# A helical minibinder against a GTA-gp10 family protein

The target was a GTA-gp10 family protein from Shimia thalassica, possibly a single domain of it: MSILKEAPRGGVLEEVGGQRRPLLLKTEGIETFEDTHRAIYEVYDGLFGRSAKPKSKEVRDLIALGLVGGGMPTAEADAIVEGFGPKDLPGLLKVAQAMVGIAFHPDVEDQLDDYEGEENALEKPQANPS

The starting design was a minibinder of 72 residues: MSESVKELIKRFIRKFSKILRENRDLRLIVFLLLDAEEEGGDPEAVERELEKYLRAGGDPEAVRALKKILRE

The site was largely helical. Its nonpolar middle included target Phe48, Ala98, Gly101, Ile102, Val108 and Leu112, and around it lay charged residues, among them Glu14, Arg50, Lys94 and an acidic stretch from Glu116 to Glu119. The binder laid its second helix across the middle, while its first helix and the following loop met target Leu112, Tyr115 and the acidic stretch. All structures and binding outcomes described here were computed, and none was measured.

## The second helix and the charged rim

As I read the prediction, R27Q was a large loss for binding. Binder Arg27, in the second helix, had only grazed target Ile3, Glu14 and Leu112, yet the glutamine mutant could not be placed reliably. A positive charge near Glu14 may have mattered more than those light contacts suggested. The starting design remained the running best.

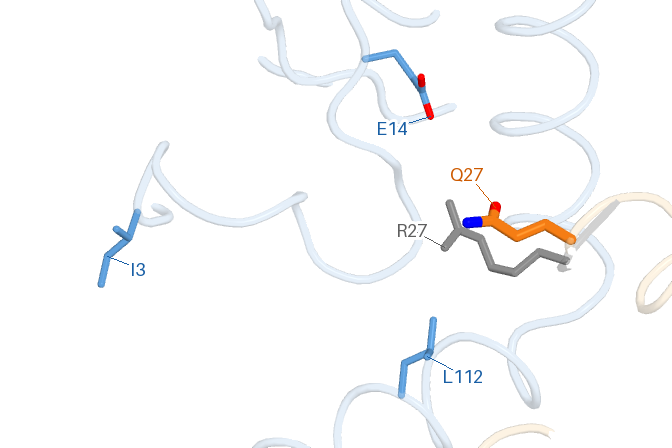
R27Q is shown near target Ile3, Glu14 and Leu112, with the old side chain gray, the new one orange and target residues blue. Dashes in these pictures mark polar contacts in a single prediction; the discussion ignores those that don't recur across predictions.

Versus the running best, the K10L/D25W/E39N mutant was predicted to be the weaker binder. Binder Lys10 had brushed target Gln111 and Tyr115, Asp25 had formed a salt bridge with target Lys94, and Glu39 had rested against target Arg50. No dependable pose emerged. Removing acids beside two basic residues was a plausible cost, although no single replacement could be blamed.

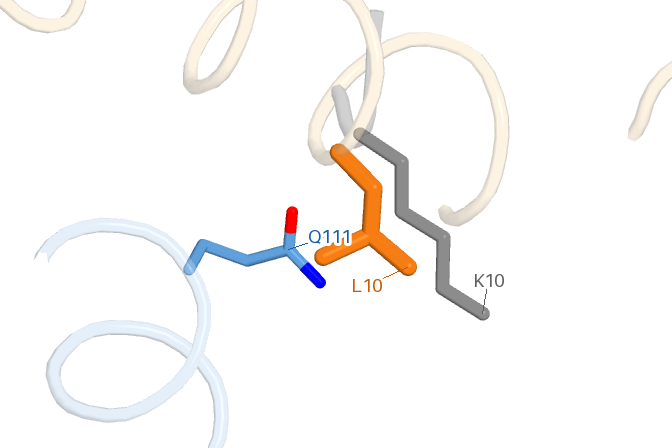
K10L is shown beside target Gln111.

K10Q/R14N/R24Y was computed to be strongly unfavorable for binding. Binder Arg14 had lain against target Tyr115 and paired with Glu118, while binder Arg24 had paired with target Glu14 and touched Lys94 and Ala98. The mutant's placement was uncertain, but its neutral side chains could have restored neither salt bridge.

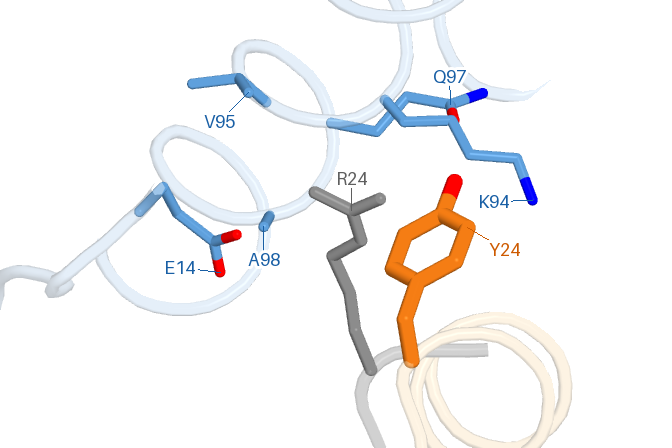
R24Y, laid onto the earlier design's pose, is shown with target Glu14, Lys94, Val95, Gln97 and Ala98.

F31W brought a large drop in predicted affinity. Binder Phe31 had sat at the center of the site, among target Phe48, Gly101, Ile102, His105 and Val108. A glycine in a helix leaves a hollow that can receive an aromatic ring. Tryptophan gave no convincing complex, perhaps because its larger ring system overfilled that space.

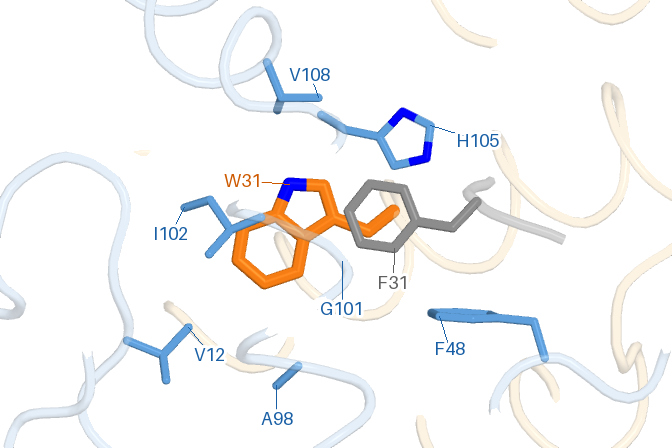
F31W is shown among target Phe48, Gly101, Ile102, His105 and Val108.

## The first helix and the connecting loop

By my reading of the model, S17D was a heavy loss for binding. Ser17, in the binder's loop, had touched target Tyr115 and hydrogen-bonded to Glu119. Aspartate would have set a negative charge against that glutamate, so repulsion was a likely cause, though the mutant's pose was too uncertain to show it.

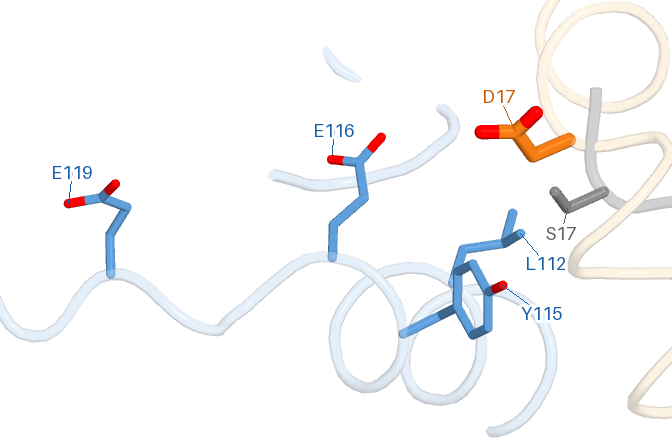
S17D is shown with target Leu112, Tyr115, Glu116 and Glu119.

Against the running best, R14L/L20P/R21F was expected to bind far more weakly. Binder Arg14 and Arg21 had formed salt bridges with target Glu118 and Glu119, respectively. Binder Leu20 and Arg21 had also covered target Leu112, the arginine donating a hydrogen bond to its backbone. The mutant found no settled position, which could have reflected the lost charges, a loop constrained by proline, or both.

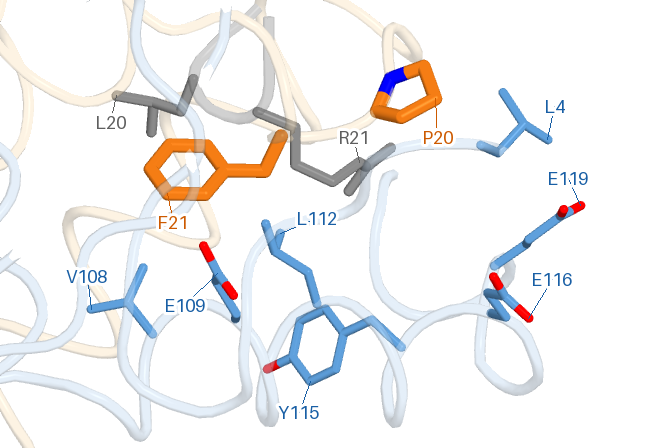
R21F and L20P are shown near target Leu112, Tyr115, Glu116 and Glu119.

I13W was modelled as highly unfavorable for binding. Ile13, in the binder's first helix, had nestled among target Val108, Gln111, Leu112 and Tyr115. No trustworthy arrangement was found with tryptophan, which was probably too bulky for this meeting of helices.

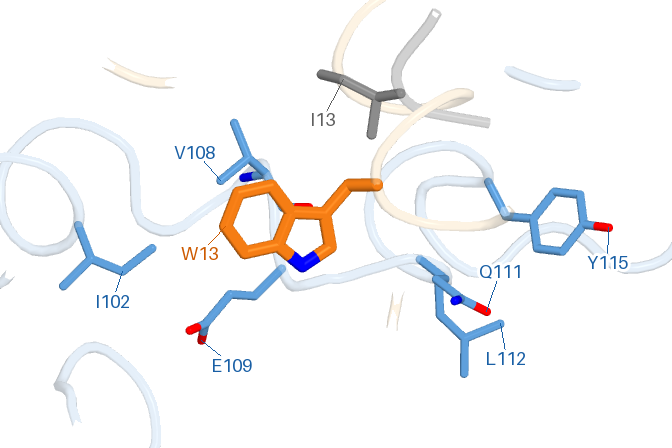
I13W is shown among target Val108, Gln111, Leu112 and Tyr115.

R14K/R21K/E39D left predicted affinity about level and was not kept. Binder Lys14 still touched target Tyr115, and Lys21 still touched target Leu112 and Glu116, but the arginines' salt bridges and the backbone hydrogen bond were gone. Binder Asp39 gained a salt bridge with target Arg50. That gain may have offset the losses, or preserving each charge may have been enough.

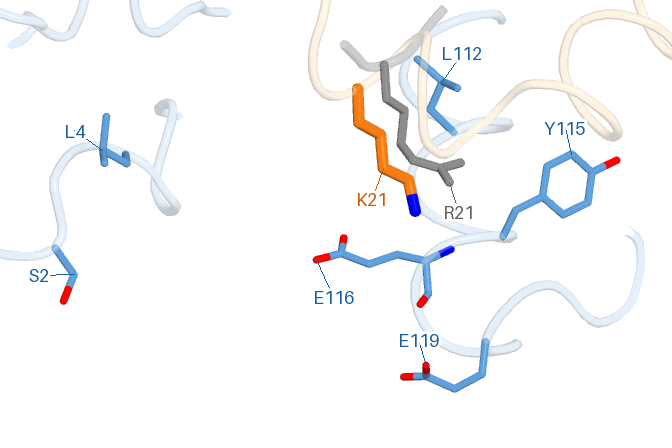
R21K is shown with target Leu112, Tyr115, Glu116 and Glu119.

I took R24E to be a large predicted loss for binding. At the start of the binder's second helix, it put an acid where Arg24 had paired with target Glu14, and the complex could no longer be modelled with assurance. Attraction had presumably become repulsion.

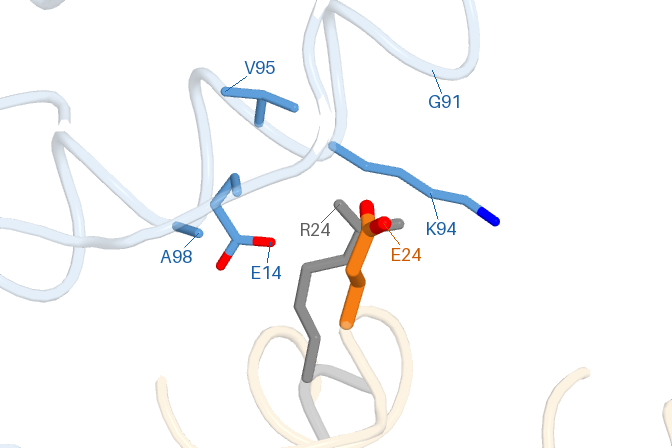
R24E is shown with target Glu14, Lys94, Val95 and Ala98.

## The periphery and the edge at target His105

Compared with the running best, M1S was predicted to be the stronger binder, and it was carried forward. Neither methionine nor serine at the binder's amino terminus made steady contact with the target. Elsewhere, binder Asp35 gained a hydrogen bond to target His105, but the contacts did not explain how the replacement led to this.

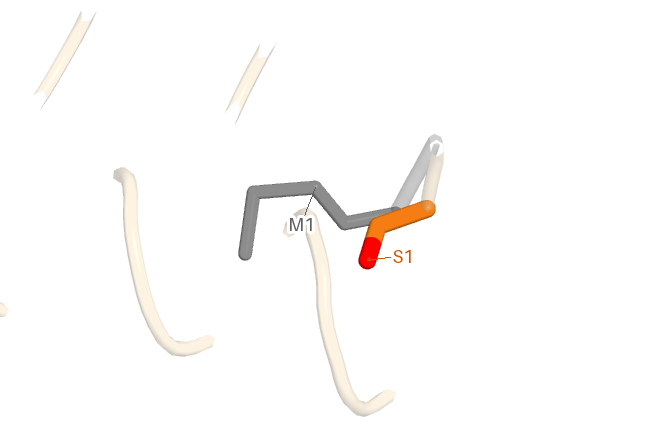
M1S is shown with no target residue close enough to be drawn.

K15R/R21K was computed to be unfavorable for binding and was dropped. Binder position 15 had no lasting target contact in either form. At binder position 21, lysine kept the hydrogen bond to the backbone of target Leu112 and reached Leu4, but lost contact with Glu116 and a main-chain hydrogen bond with Ile3. Those losses may have contributed, although R21K had been tolerated in different company.

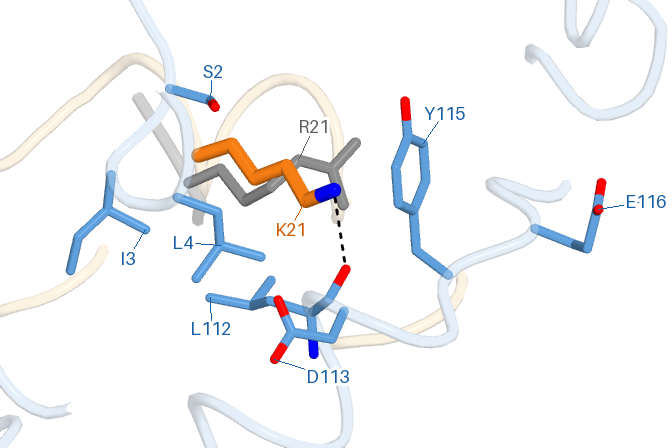
R21K is shown near target Ser2, Ile3, Leu4, Leu112 and Glu116.

N23D/L34N gave a gain in predicted affinity and became the running best. Binder Leu34 had simply leaned on target His105, whereas Asn34 kept that contact and hydrogen-bonded to both His105 and Asp107. An amide seemed well suited to this polar edge. Binder Asp23, like the asparagine before it, had no steady partner, but nearby Arg21 gained a salt bridge with target Glu116, so either replacement could have helped.

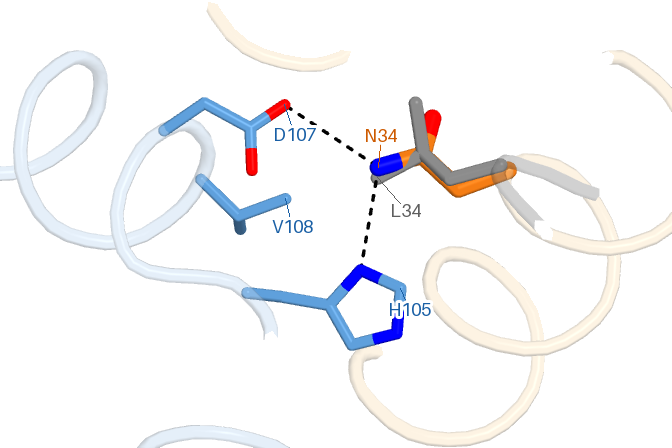
L34N is shown with target His105, Asp107 and Val108.

## Along the target's acidic stretch

As I saw the prediction, K18R made no real difference to binding, and it was not retained. Binder Lys18 had held no steady contact, while arginine formed salt bridges with target Glu119 and Glu123. Exposed ion pairs often barely repay the cost of shedding water and ordering long side chains, as may have happened here.

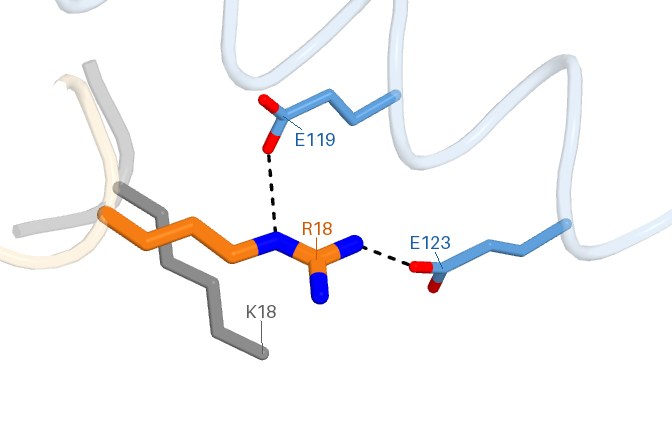
K18R is shown with target Glu119 and Glu123.

Versus the running best, F16Y/R21K/E61A was expected to bind more strongly, and all three replacements were carried forward. Binder Tyr16 just reached target Pro125, Lys21 preserved the salt bridge with target Glu116, and position 61, in the fourth helix, remained without a steady contact. The pose shifted, bringing binder Lys10 against target Tyr115, and binder Leu28 and Phe31 against target Ala98. In exchange, binder Ile13 left target Val108, Phe31 left target Phe48, and Asn34 lost its hydrogen bond to target His105. The benefit may have come from this reseating, but it could not be assigned to one replacement.

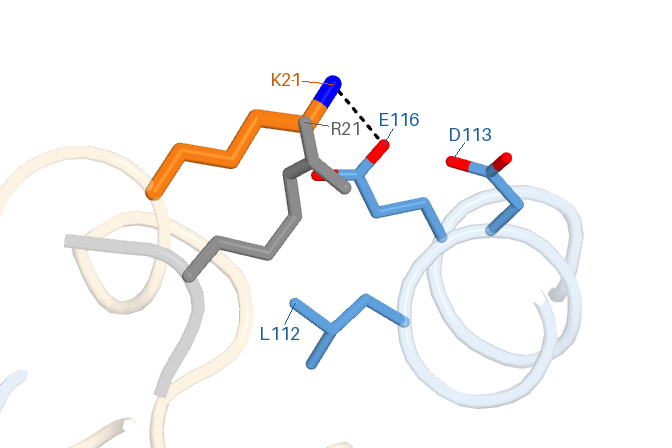
R21K is shown with target Leu112, Asp113 and Glu116.

I13L was modelled as neutral for binding, so isoleucine stayed. Leucine still met target Gln111 and Tyr115 but no longer Leu112, and binder Asn34 lost a hydrogen bond to target Gln111. New contacts elsewhere, including binder Ser17 with target Tyr115 and binder Glu49 with target Arg50, may have compensated. The position apparently accepted an aliphatic side chain of equal size far more readily than tryptophan.

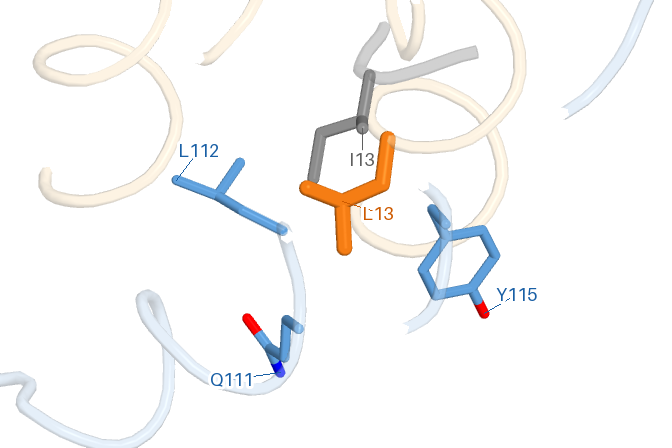
I13L is shown with target Gln111, Leu112 and Tyr115.

K15R, now tried alone, left predicted affinity about unchanged and was set aside. Unlike lysine, binder Arg15 engaged the target, hydrogen-bonding to the backbone of Asn120 and lying against Leu122, with which it shared a main-chain hydrogen bond. As with K18R, extra contacts toward the end of the target chain seemed to count for little.

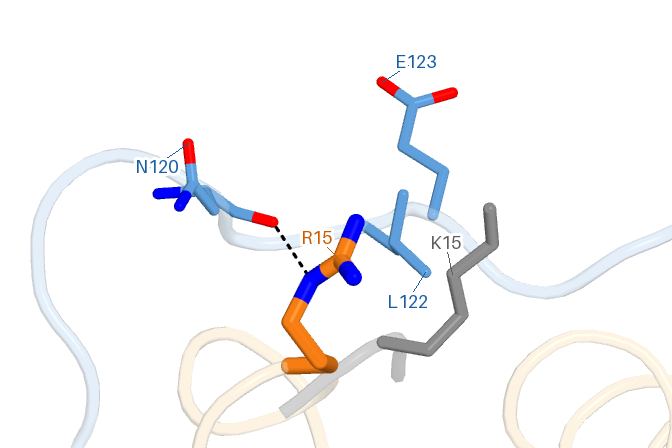
K15R is shown with target Asn120, Leu122 and Glu123.

## The loop and the surface around target Ala98

In my reading, S17A/L28N was a large predicted loss for binding. Binder Ser17 had only skimmed target Glu116, and alanine settled against target Tyr115. Binder Leu28 had covered target Phe48, Gln97 and Ala98; asparagine hydrogen-bonded to Gln97 but gave up Ala98. The binder moved, its Phe31 exchanging target Ala98 for Phe48 and its Ile13 exchanging target Tyr115 for Val108. A polar amide on a mostly nonpolar patch was the likelier cause, though it was not tested alone.

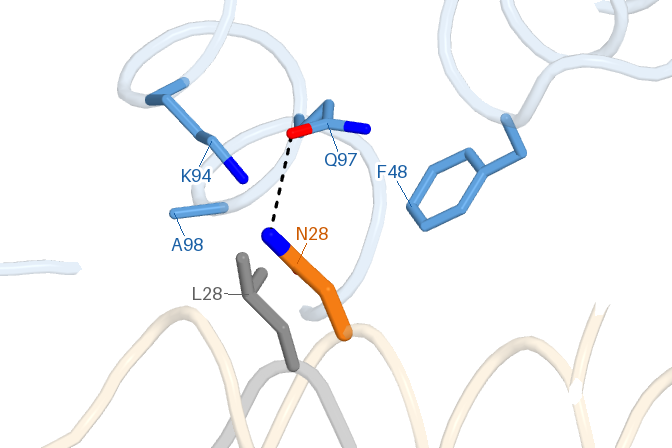
L28N is shown with target Phe48, Lys94, Gln97 and Ala98.

Beside the running best, the K21R mutant was predicted to be about as good a binder, and lysine was kept. Arginine traded the salt bridge with target Glu116 for one with Asp113 and touched Leu112. Either base could apparently find an acid here, which suggested that R21K had not driven the gain of F16Y/R21K/E61A.

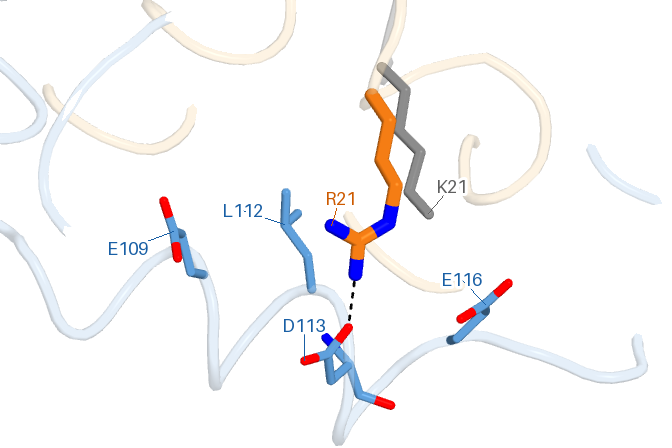
K21R is shown with target Glu109, Leu112, Asp113 and Glu116.

S17R/R24H/K52V was computed to be unfavorable for binding. Binder Arg17 gained hydrogen bonds to the backbone of target Leu112 and Tyr115, and Val52, in the binder's third helix, kept lysine's contacts with target Gly49 and Arg50. Binder His24 hydrogen-bonded to target Gln97 but lacked arginine's salt bridge with Glu14. Binder Asp25 also lost its pairing with target Lys94, and binder Leu28 and Phe31 slipped off target Ala98. Losing Arg24 was a plausible cause, since every mutant without it had fared worse.

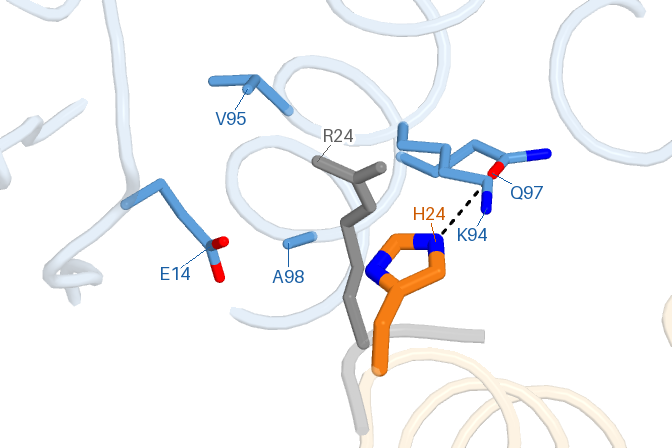
R24H is shown with target Glu14, Lys94, Val95, Gln97 and Ala98.

## The interface as a whole

The best design overall carried M1S/F16Y/R21K/N23D/L34N/E61A. Its interface was modelled with confidence, and it was predicted to bind far better than the start.

Its sequence was: SSESVKELIKRFIRKYSKILKEDRDLRLIVFLLNDAEEEGGDPEAVERELEKYLRAGGDPAAVRALKKILRE

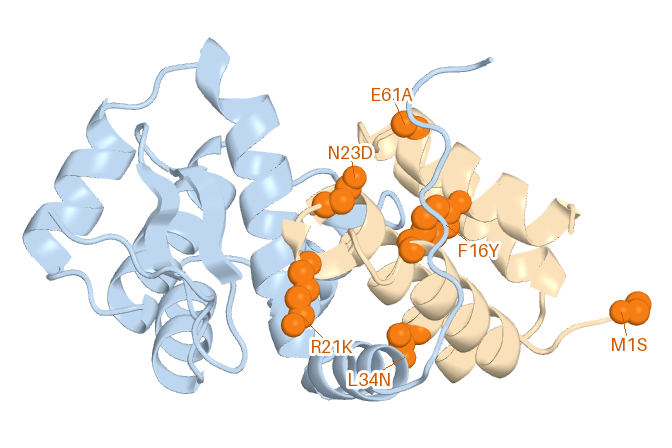
The final complex is shown with the target pale blue, the binder pale orange and the side chains that differ from the start as orange spheres.

The predictions favored a closely fitted nonpolar center. On the binder, this meant phenylalanine at 31 over target Ala98, Gly101 and Ile102, leucine at 28 beside target Phe48, and isoleucine or leucine at 13 against target Gln111 and Tyr115. Around it they favored complementary charges: binder Arg24 and Arg27 at target Glu14, binder Asp25 at target Lys94, and basic side chains at binder positions 14 and 21 facing the acidic stretch. Small polar residues, binder Asn34 and Asp35, suited the edge near target His105. Support was most direct at positions 13, 21, 24, 27 and 31, each of which was changed alone.

The predictions disfavored tryptophan at binder position 13 or 31, an acid at 17 or 24, glutamine at 27 and, less certainly, a polar residue at 28. They gave little reward for added contacts with target Glu119 to Glu123.